Designing an antibody Fv against the IS66 Orf2 like protein

The target is the IS66 Orf2 like protein from Chitinophaga: MLSLAGYNFYLYTHHTDMRMGINGLSAIVRNMMDQDPLNRGVSYLFFNGRRTQVKMLAFEGDGHALYHKRLAQGTFGTPVYD

The starting Fv, with its heavy (HC) and light (LC) chains each numbered sequentially, is: VH: QVQLVQSGAEVKKPGSSVKVSCKASGGTSSIPAISWVRQAPGQGLEWMGWIFSLIGKTNYAQKFQGRVIITADESSNTAYMELNSLKSEDTAVYYCAKQAVEKPDGVIIIGNFILDIWGQGTMVTVSS VL: DIVLTQTPLSLPVSLGDQASISCRSSQSLVDSDGNTDLHWYLQKPGQSPKLLIYKVSNRASGVPDRFSGSGSGTDFTLKISRVEAEDLGVYFCSQSDQRLRATFGAGTKLELK

Modelled complex:
């Protein structure tokens, strides 16, 4: 079971293909987000273009865990920038 | 800009519960993270917990684990903090505060604990 | 949990003085990305806290340039170059670690002599 207690969240602002698994998302973390996918205590968040799905990637020290949620109705909100 | 408006002051008896609301206004579509911080009279600030409202994920300070429940209602842009089994030492002003959205440039850091906008505070008095 | 120790607890000043407030952490606050999540808040009498400085040295929107933050590792300082009446109140440092847990220092009360 993925535990997100105590994790910081880094949100990738471009839409992401939800067919991507751990390796593909790790490549985004490294290459597009300029972050370390092995960074403990960080969960990386990825949304599809319709914002109906989210994936969260976290390194737990012994491996990566991937959480995937699809909304039955509605969409995830978009953060407001000022 | 974003404003956080909290529910009014409450007087409670020991053993009861309180639920404080925090409504975001100012035309934003969502606020991804809300923290709750309390301040007993004449004392400093004490962080209680946090909700990442986009996914409903919470994290609580160990002192409050088992007594605090933080929730959010996306449709009304309102967060709630419920504190159960109240004691006289829970008498405090309870604040909600919005975490800053630090950068839009490909990466947004949510759990940075940069609390850029605070509610007005809600006085909760617990007395017999 | 990480402990933040503020000194002094009370800082009497005259208007126009320079003021300096220390925050010391029980552990290094530099995270694995090289960031330091050490922030400063001002709580004026009868008001909610307001963000003053974030990530050691960045002034929040609307904060005058007479406020500056510095430090690294475990030792951090907030300076006010010329204290004005609206600067009076309690200053808190805060930190967050990778567990999304925050702690505050006990506060430093900036007050008139």
């Amino acid at each position: 079971m993925l535990s997100l207690a105590g994790y910081n969240f880094y949100l990738y602002t471009h839409h992401t293909d939800m067919r991507m698994g751990i390796n593909g998302l790790s490549a985004i973390v490294r290459n597009m987000m300029d972050q370390d996918p092995l960074n403990r205590g960080v969960s990386y968040l990825f949304f599809n273009g319709r914002r109906t799905q989210v994936k969260m990637l976290a390194f737990e020290g012994d491996g990566h865990a991937l959480y995937h949620k699809r909304l039955a109705q509605g969409t995830f909100g978009t953060p407001v920038y000022d | 800009q974003v404003q956080l408006v909290q529910s009014g002051a409450e007087v409670k008896k020991p053993g009861s519960s309180v639920k404080v609301s925090c409504k975001a206004s100012g035309g934003t579509s969502s606020i991804p993270a809300i923290s709750w911080v309390r301040q007993a009279p004449g004392q400093g600030l004490e962080w209680m917990g946090w909700i990442f409202s986009l996914i409903g994920k919470t994290n609580y300070a160990q002192k409050f684990q088992g007594r605090v429940i933080i929730t959010a209602d996306e449709s009304s842009n309102t967060a709630y903090m419920e504190l159960n089994s109240l004691k006289s030492e829970d008498t405090a002003v309870y604040y909600c505060a919005k975490q800053a959205v630090e950068k839009p440039d490909g990466v947004i850091i949510i759990g940075n604990f940069i609390l850029d906008i605070w509610g007005q505070g809600t006085m909760v008095t617990v007395s017999s | 949990d990480i402990v933040l120790t503020q000194t002094p607890l009370s800082l009497p000043v005259s208007l126009g003085d320079q003021a300096s407030i220390s925050c010391r952490s029980s552990q290094s606050l530099v995270d694995s990305d090289g960031n330091t999540d050490l922030h400063w808040y001002l709580q004026k009498p009868g008001q909610s806290p307001k963000l003053l400085i974030y990530k050691v040295s960045n002034r929040a929107s609307g904060v005058p340039d007479r406020f500056s933050g510095s430090g690294s590792g475990t030792d951090f300082t907030l300076k006010i170059s010329r204290v004005e009446a609206e600067d009076l109140g309690v200053y808190f440092c805060s930190q967050s670690d990778q567990r999304l847990r925050a702690t505050f220092g006990a506060g430093t009360k900036l007050e008139l002599k």

Every structure and every effect on binding here is a computed prediction, not a measurement.

Consider leucine in place of HC Lys103, in CDR-H3. Does it raise, lower, or preserve predicted binding? It lowers it. The lysine only grazes target Tyr81, yet with leucine the Fv cannot be placed reliably on the target. So faint a contact does not explain the loss. The starting sequence remains the working design.

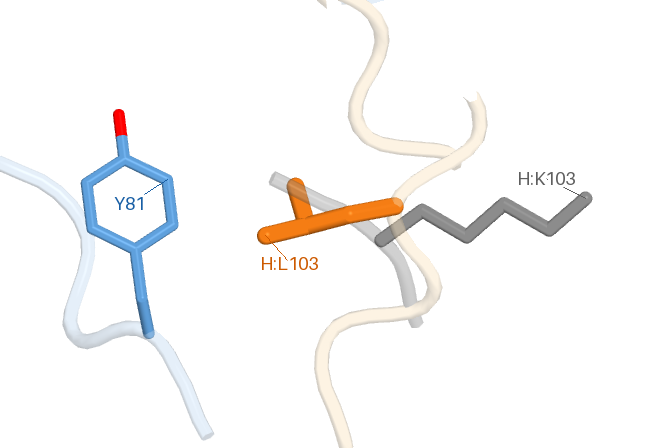
Leucine in place of HC Lys103 is shown near target Tyr81, with the old side chain gray, the new one orange and the target's residues blue. Only one of the repeated predictions is pictured each time, with dashes for its possible hydrogen bonds; the discussion ignores those that don't recur across predictions.

Suppose asparagine in place of LC Asp33, in CDR-L1, is claimed to leave predicted binding about equal. True or false? True. The aspartate hydrogen-bonds to target Tyr10 and Asn39, while asparagine merely brushes them and Gln35. Those bonds appear dispensable, but the substitution brings no advantage and is not kept.

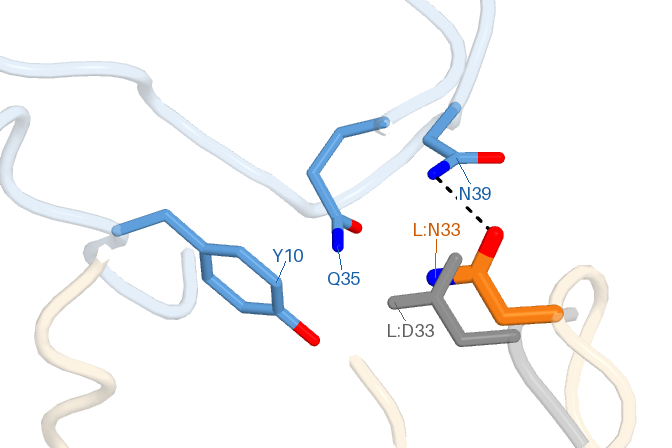
Asparagine in place of LC Asp33 appears with target Tyr10, Gln35 and Asn39.

Does lysine in place of HC Phe52, in CDR-H2, compromise modelled binding? Yes, it does. The phenylalanine rests against target Phe9 and Leu45, and the candidate has no dependable binding geometry. The likely problem is the cost of burying a charge against these nonpolar side chains.

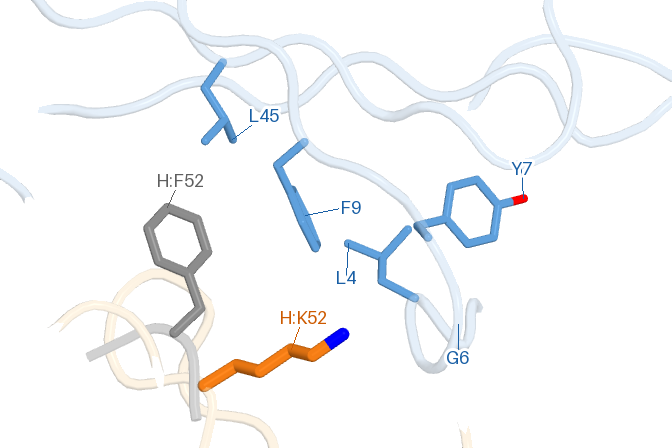
Lysine in place of HC Phe52 appears among target residues including Phe9 and Leu45.

Take tyrosine in place of HC Gly106 and leucine in place of HC Ile108, in CDR-H3, with isoleucine in place of LC Arg99, in CDR-L3. Does predicted binding rise, fall, or hold? It holds, and the working design stays. Both HC positions keep their backbone bonds. The tyrosine adds packing against target Tyr12, His14 and Met32, but the leucine loses touch with target Thr13, and the isoleucine trades a backbone bond to target Gly6 for contact with Tyr7. Gains and losses may cancel.

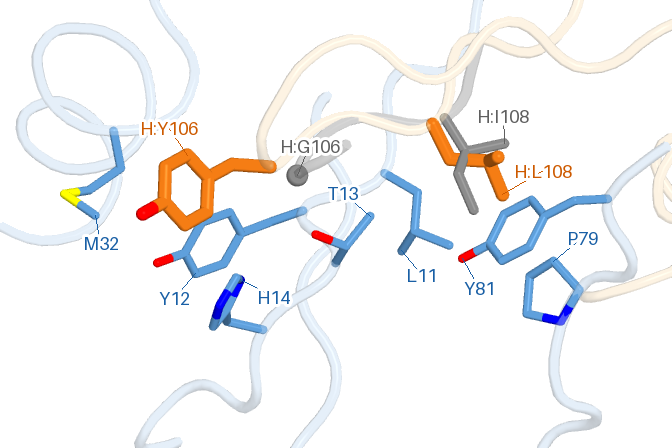
Tyrosine and leucine in place of HC Gly106 and Ile108 appear with target Leu11 through His14, Met32, Pro79 and Tyr81.

A candidate with phenylalanine in place of HC Thr28, glutamine in place of HC Gly106 and glycine in place of HC Val107 matches the working design. True or false? False; it is predicted to bind worse. The threonine, in CDR-H1, meets target Val80, the original glycine bonds to target Thr13, and the valine lies against target Tyr10 and Met33. Stripping away the valine's side chain could be costly, but no trustworthy complex emerges and no substitution can be singled out.

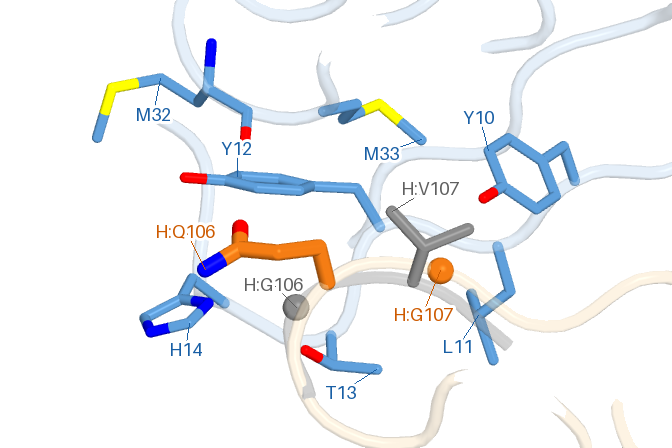
Glutamine and glycine in place of HC Gly106 and Val107 appear with target Tyr10 through His14, Met32 and Met33.

Is computed binding compromised by tryptophan in place of HC Ile55 together with asparagine in place of HC Ile109? Yes, it weakens. The isoleucines, in CDR-H2 and CDR-H3, contact target Met56 and Tyr10 respectively. The candidate's placement is uncertain, and extra bulk at the first site, polarity at the second, or both could be responsible.

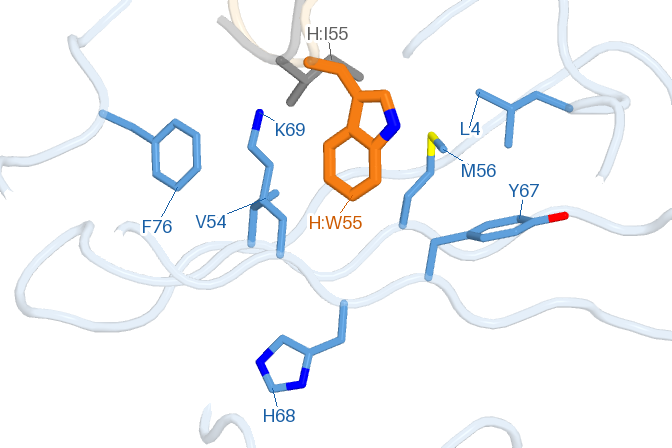
Tryptophan in place of HC Ile55 appears among target residues including Met56, Tyr67 and Phe76.

Consider aspartate in place of HC Ser30, in CDR-H1. Is predicted binding raised, lowered, or preserved? It is lowered. The serine skims the target loop from Gly77 to Val80, whose side chains offer no positive partner for a carboxylate. That may explain the loss, though the candidate gives no reliable structure to check.

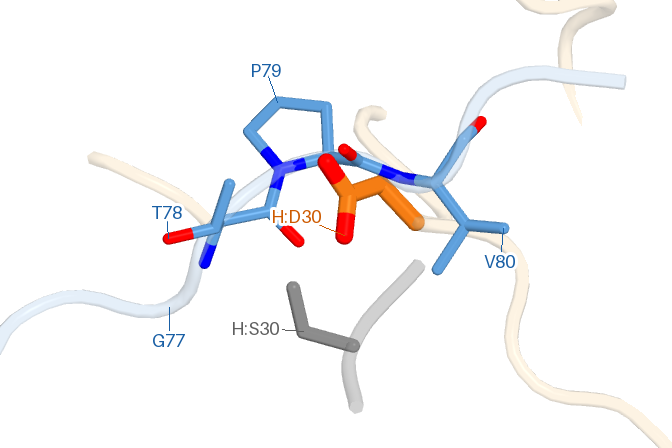
Aspartate in place of HC Ser30 is laid onto the earlier design's pose beside target Gly77 through Val80.

Isoleucine in place of LC Asp97, in CDR-L3, leaves expected binding about the same. True or false? True, and it is not adopted. The aspartate hardly reaches target Asn8, and isoleucine finds no lasting partner. Some packing changes elsewhere, but this position seems peripheral.

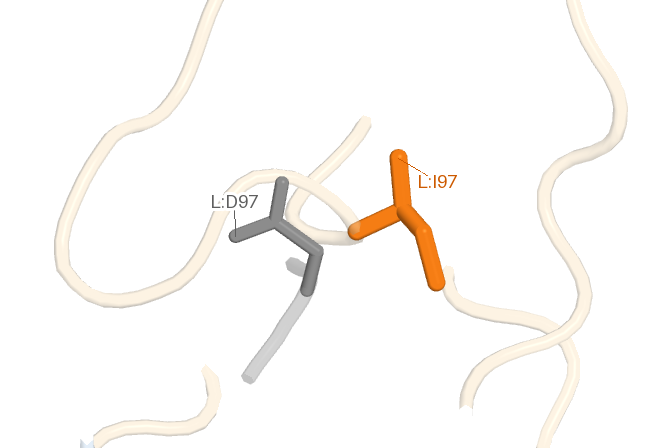
Isoleucine in place of LC Asp97 has no target residue close enough to be drawn.

Would glutamate in place of HC Val107 compromise binding? Yes, the prediction is weaker. The valine sits against target Tyr10 and Met33, and glutamate leaves the complex poorly defined. An aromatic ring and a methionine probably favor a compact nonpolar neighbor, which also fits the earlier loss involving glycine here.

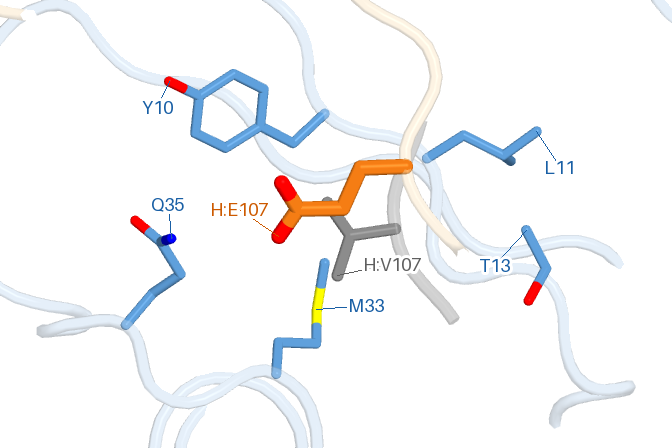
Glutamate in place of HC Val107 appears among target residues including Tyr10 and Met33.

Now take glycine in place of HC Ile109. Does modelled binding go up, go down, or stay level? It goes down, with no convincing bound arrangement. Glycine removes the side chain that leans on target Tyr10, and may loosen a stretch whose flanking residues pair with the target's backbone. The earlier asparagine candidate likewise gives up a hydrophobic group here.

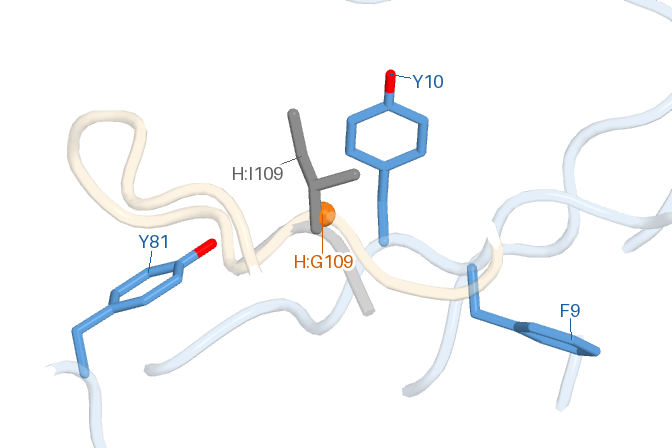
Glycine in place of HC Ile109 appears with target Phe9, Tyr10 and Tyr81.

With isoleucine in place of HC Phe52 and histidine in place of LC Asp33, predicted binding is roughly unchanged. True or false? True, so neither is carried forward. Isoleucine retains contact with target Phe9 but not Leu45, and histidine gives up the hydrogen bonds to target Tyr10 and Asn39. Set beside the lysine result, this suggests that HC position 52 needs nonpolar character more than a ring.

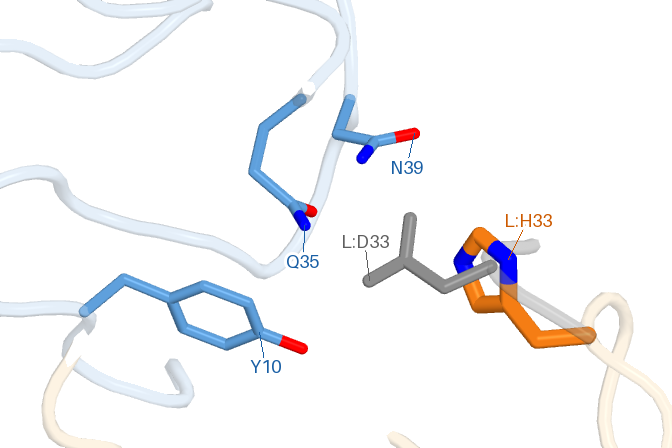
Histidine in place of LC Asp33 appears with target Tyr10, Gln35 and Asn39.

Does tyrosine in place of HC Phe52, combined with methionine in place of HC Ile108, impair expected binding? It does, and the Fv's position becomes doubtful. The phenylalanine contacts target Phe9 and Leu45, while the isoleucine nestles among target Leu11, Thr13, Pro79 and Tyr81. Either the added hydroxyl or the more flexible methionine might disturb that fit.

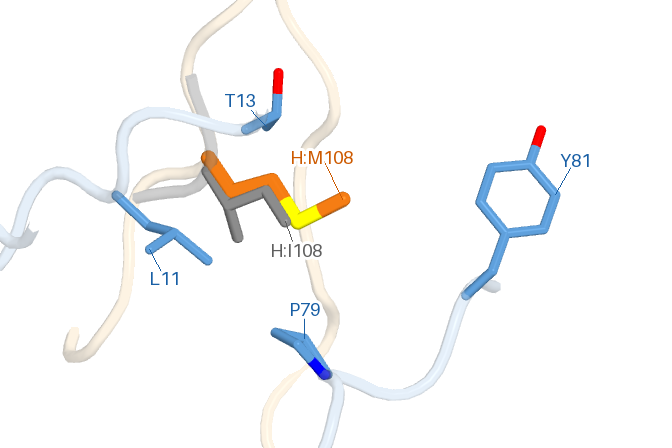
Methionine in place of HC Ile108 appears with target Leu11, Thr13, Pro79 and Tyr81.

Consider threonine in place of HC Ser30, leucine in place of HC Ile31 and glycine in place of LC Leu100. Do they raise, lower, or preserve predicted binding? They raise it, and all three enter the working design. Where serine only skims the surface, threonine presses against target Gly77 and hydrogen-bonds to the backbone of Thr78. HC position 31 has no persistent contact before or after, and the glycine gives up CDR-L3 packing along target Gly6 to Phe9. Elsewhere HC Ile55 reaches target Phe9, while some other HC packing is lost. The threonine is a plausible contributor, but the gain belongs to the set.

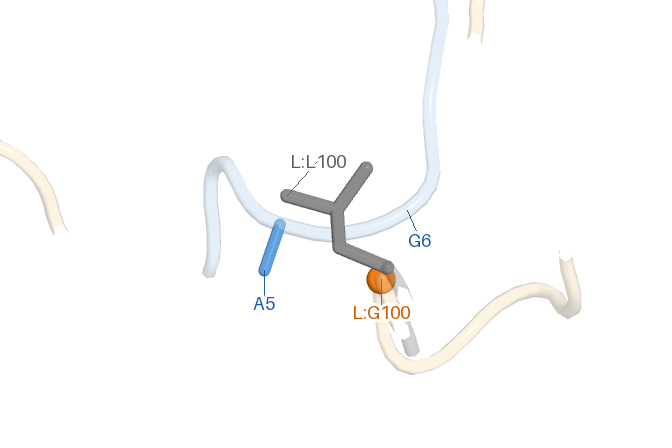
Glycine in place of LC Leu100 appears near target Ala5 and Gly6, with the old binder laid onto the new pose.

Arginine in place of HC Val101, in CDR-H3, does about as well as this new working design. True or false? False; it is predicted to bind far worse. The valine lies just within reach of target Val80 and Tyr81, too light a contact to explain the drop. A long, charged side chain may not fit there, but the modelled complex is too uncertain to tell.

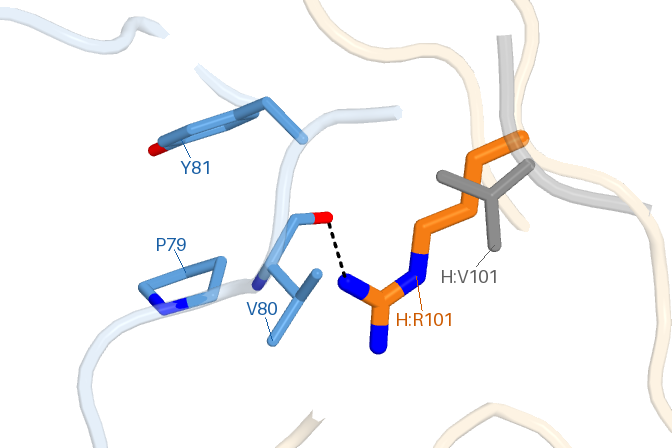
Arginine in place of HC Val101 appears with target Pro79, Val80 and Tyr81.

Does tyrosine in place of HC Phe52, on its own, compromise computed binding? Yes, severely. The phenylalanine lies against target Phe9, and adding just a hydroxyl leaves no credible bound structure. This spot seems to reject polar groups, consistent with the loss for lysine and the tolerance of isoleucine.

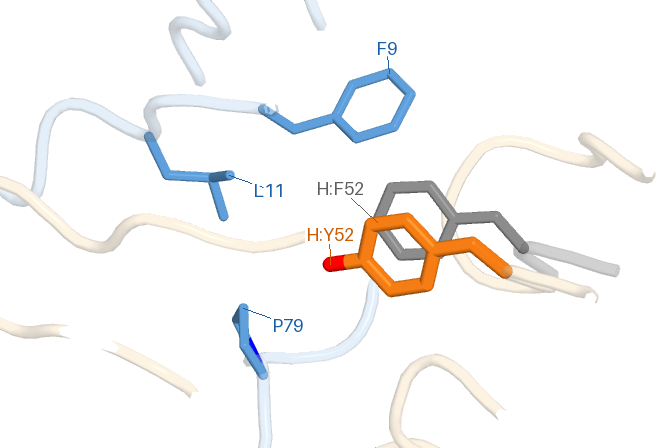
Tyrosine in place of HC Phe52 appears with target Phe9, Leu11 and Pro79.

Take arginine in place of HC Gly111, in CDR-H3. Does predicted binding rise, fall, or hold? It rises, and the arginine is kept. The glycine lightly touches target Asn8, and arginine extends that glancing contact to Tyr10. These contacts hardly account for the gain; replacing a flexible glycine may steady the loop.

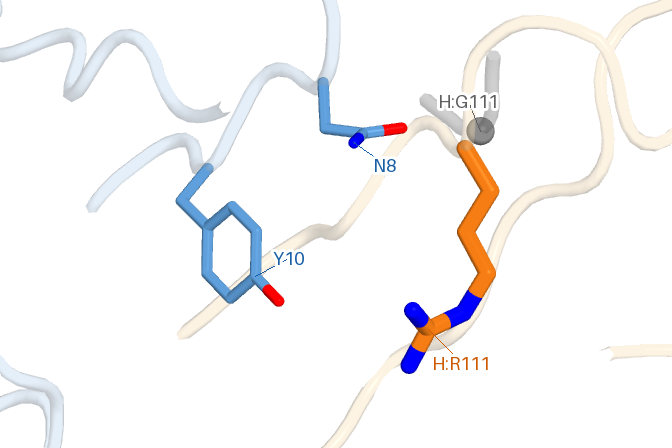
Arginine in place of HC Gly111 appears with target Asn8 and Tyr10.

Asparagine in place of both HC Gly106 and LC Asp33 leaves modelled binding about equal. True or false? False; the candidate is predicted to bind far better, and both substitutions are kept. HC Asn106 preserves the backbone bonds to target Thr13, settles against Tyr12 and His14, and hydrogen-bonds to His14 and the backbone of Met32. An amide can both donate and accept hydrogen bonds, which probably suits this site. LC Asn33 repeats the contacts that aspartate by now makes with target Asn39 and Arg40. Further bonds form from HC Gly27 to target Asp82 and from HC Asn112 to target Ala5, while HC Trp50 leaves target Tyr7. The LC substitution's neutral result alone points toward HC Asn106, but it comes from an earlier design, so the credit remains shared.

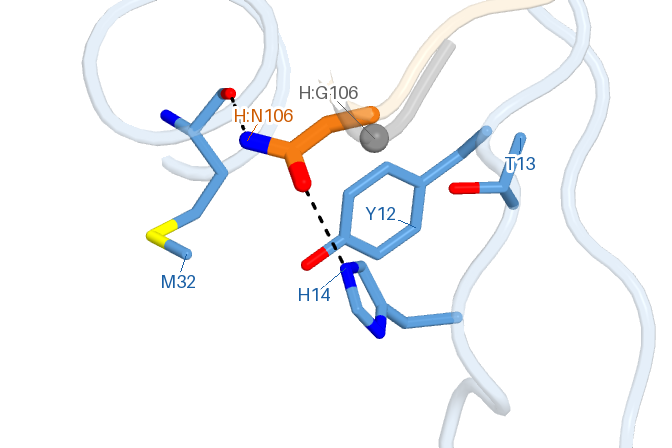
Asparagine in place of HC Gly106 appears with target Tyr12, Thr13, His14 and Met32.

Is predicted binding compromised by aspartate in place of HC Pro32, arginine in place of HC Ile55 and leucine in place of HC Ile110? Yes, greatly. The aspartate loses the proline's contact with target Tyr81. The arginine keeps target Met56 but exchanges Phe9 and Leu45 for Leu4 and Tyr67, while the leucine retains the backbone bond to target Phe9 and adds packing there. The Fv shifts, and CDR-H1 loses its bonds to target Val80 and Asp82. New charges at nonpolar contacts are a plausible cause, though none of these substitutions is tested alone.

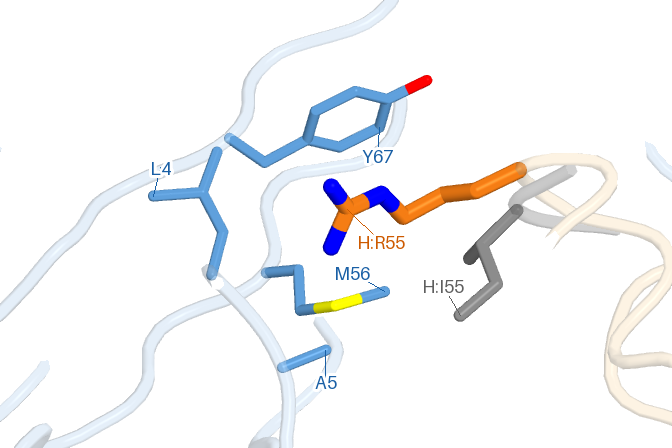
Arginine in place of HC Ile55 appears with target Leu4, Ala5, Met56 and Tyr67, with the old binder laid onto the new pose.

The best design overall carries HC Thr30, Leu31, Asn106 and Arg111 with LC Asn33 and Gly100. It has a confidently modelled interface and is predicted to bind far better than the start. Its sequence is: VH: QVQLVQSGAEVKKPGSSVKVSCKASGGTSTLPAISWVRQAPGQGLEWMGWIFSLIGKTNYAQKFQGRVIITADESSNTAYMELNSLKSEDTAVYYCAKQAVEKPDNVIIIRNFILDIWGQGTMVTVSS VL: DIVLTQTPLSLPVSLGDQASISCRSSQSLVDSNGNTDLHWYLQKPGQSPKLLIYKVSNRASGVPDRFSGSGSGTDFTLKISRVEAEDLGVYFCSQSDQRGRATFGAGTKLELK

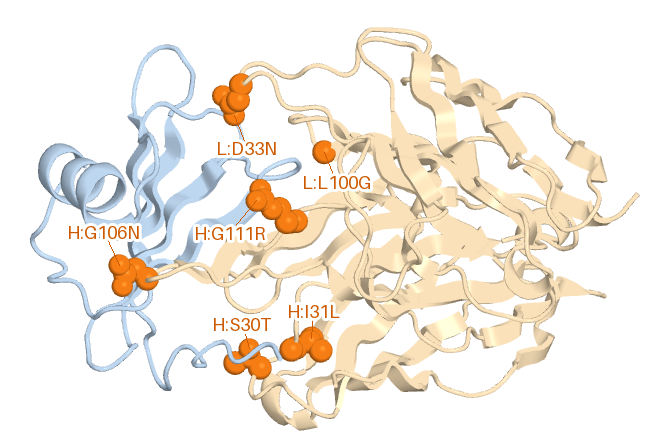
The whole final complex is shown with the target pale blue, the binder pale orange and the side chains that differ from the start as orange spheres.

What, then, does this target want? The predictions favor a CDR-H3 that runs along its strand, with HC positions 106, 108 and 110 bonding backbone to backbone with target Thr13, Leu11 and Phe9. They favor branched nonpolar side chains at HC 107 to 109, covering target Tyr10, Met33, Pro79 and Tyr81. Polar residues suit the ends of this stretch: asparagine at HC 106 by target His14, and arginine at HC 111, which hydrogen-bonds to target Tyr10 in the final model.

Around that core, the predictions favor hydrophobic residues at HC 52 and 55 against target Phe9, Leu45 and Met56, a small neutral residue at HC 30 by target Gly77, and retention of HC Pro32, Val101 and Lys103 around target Tyr81. The LC positions tried are more forgiving. The predictions argue against lysine or tyrosine at HC 52, acidic residues at HC 30 and 107, arginine at HC 101, leucine at HC 103 and glycine at HC 109.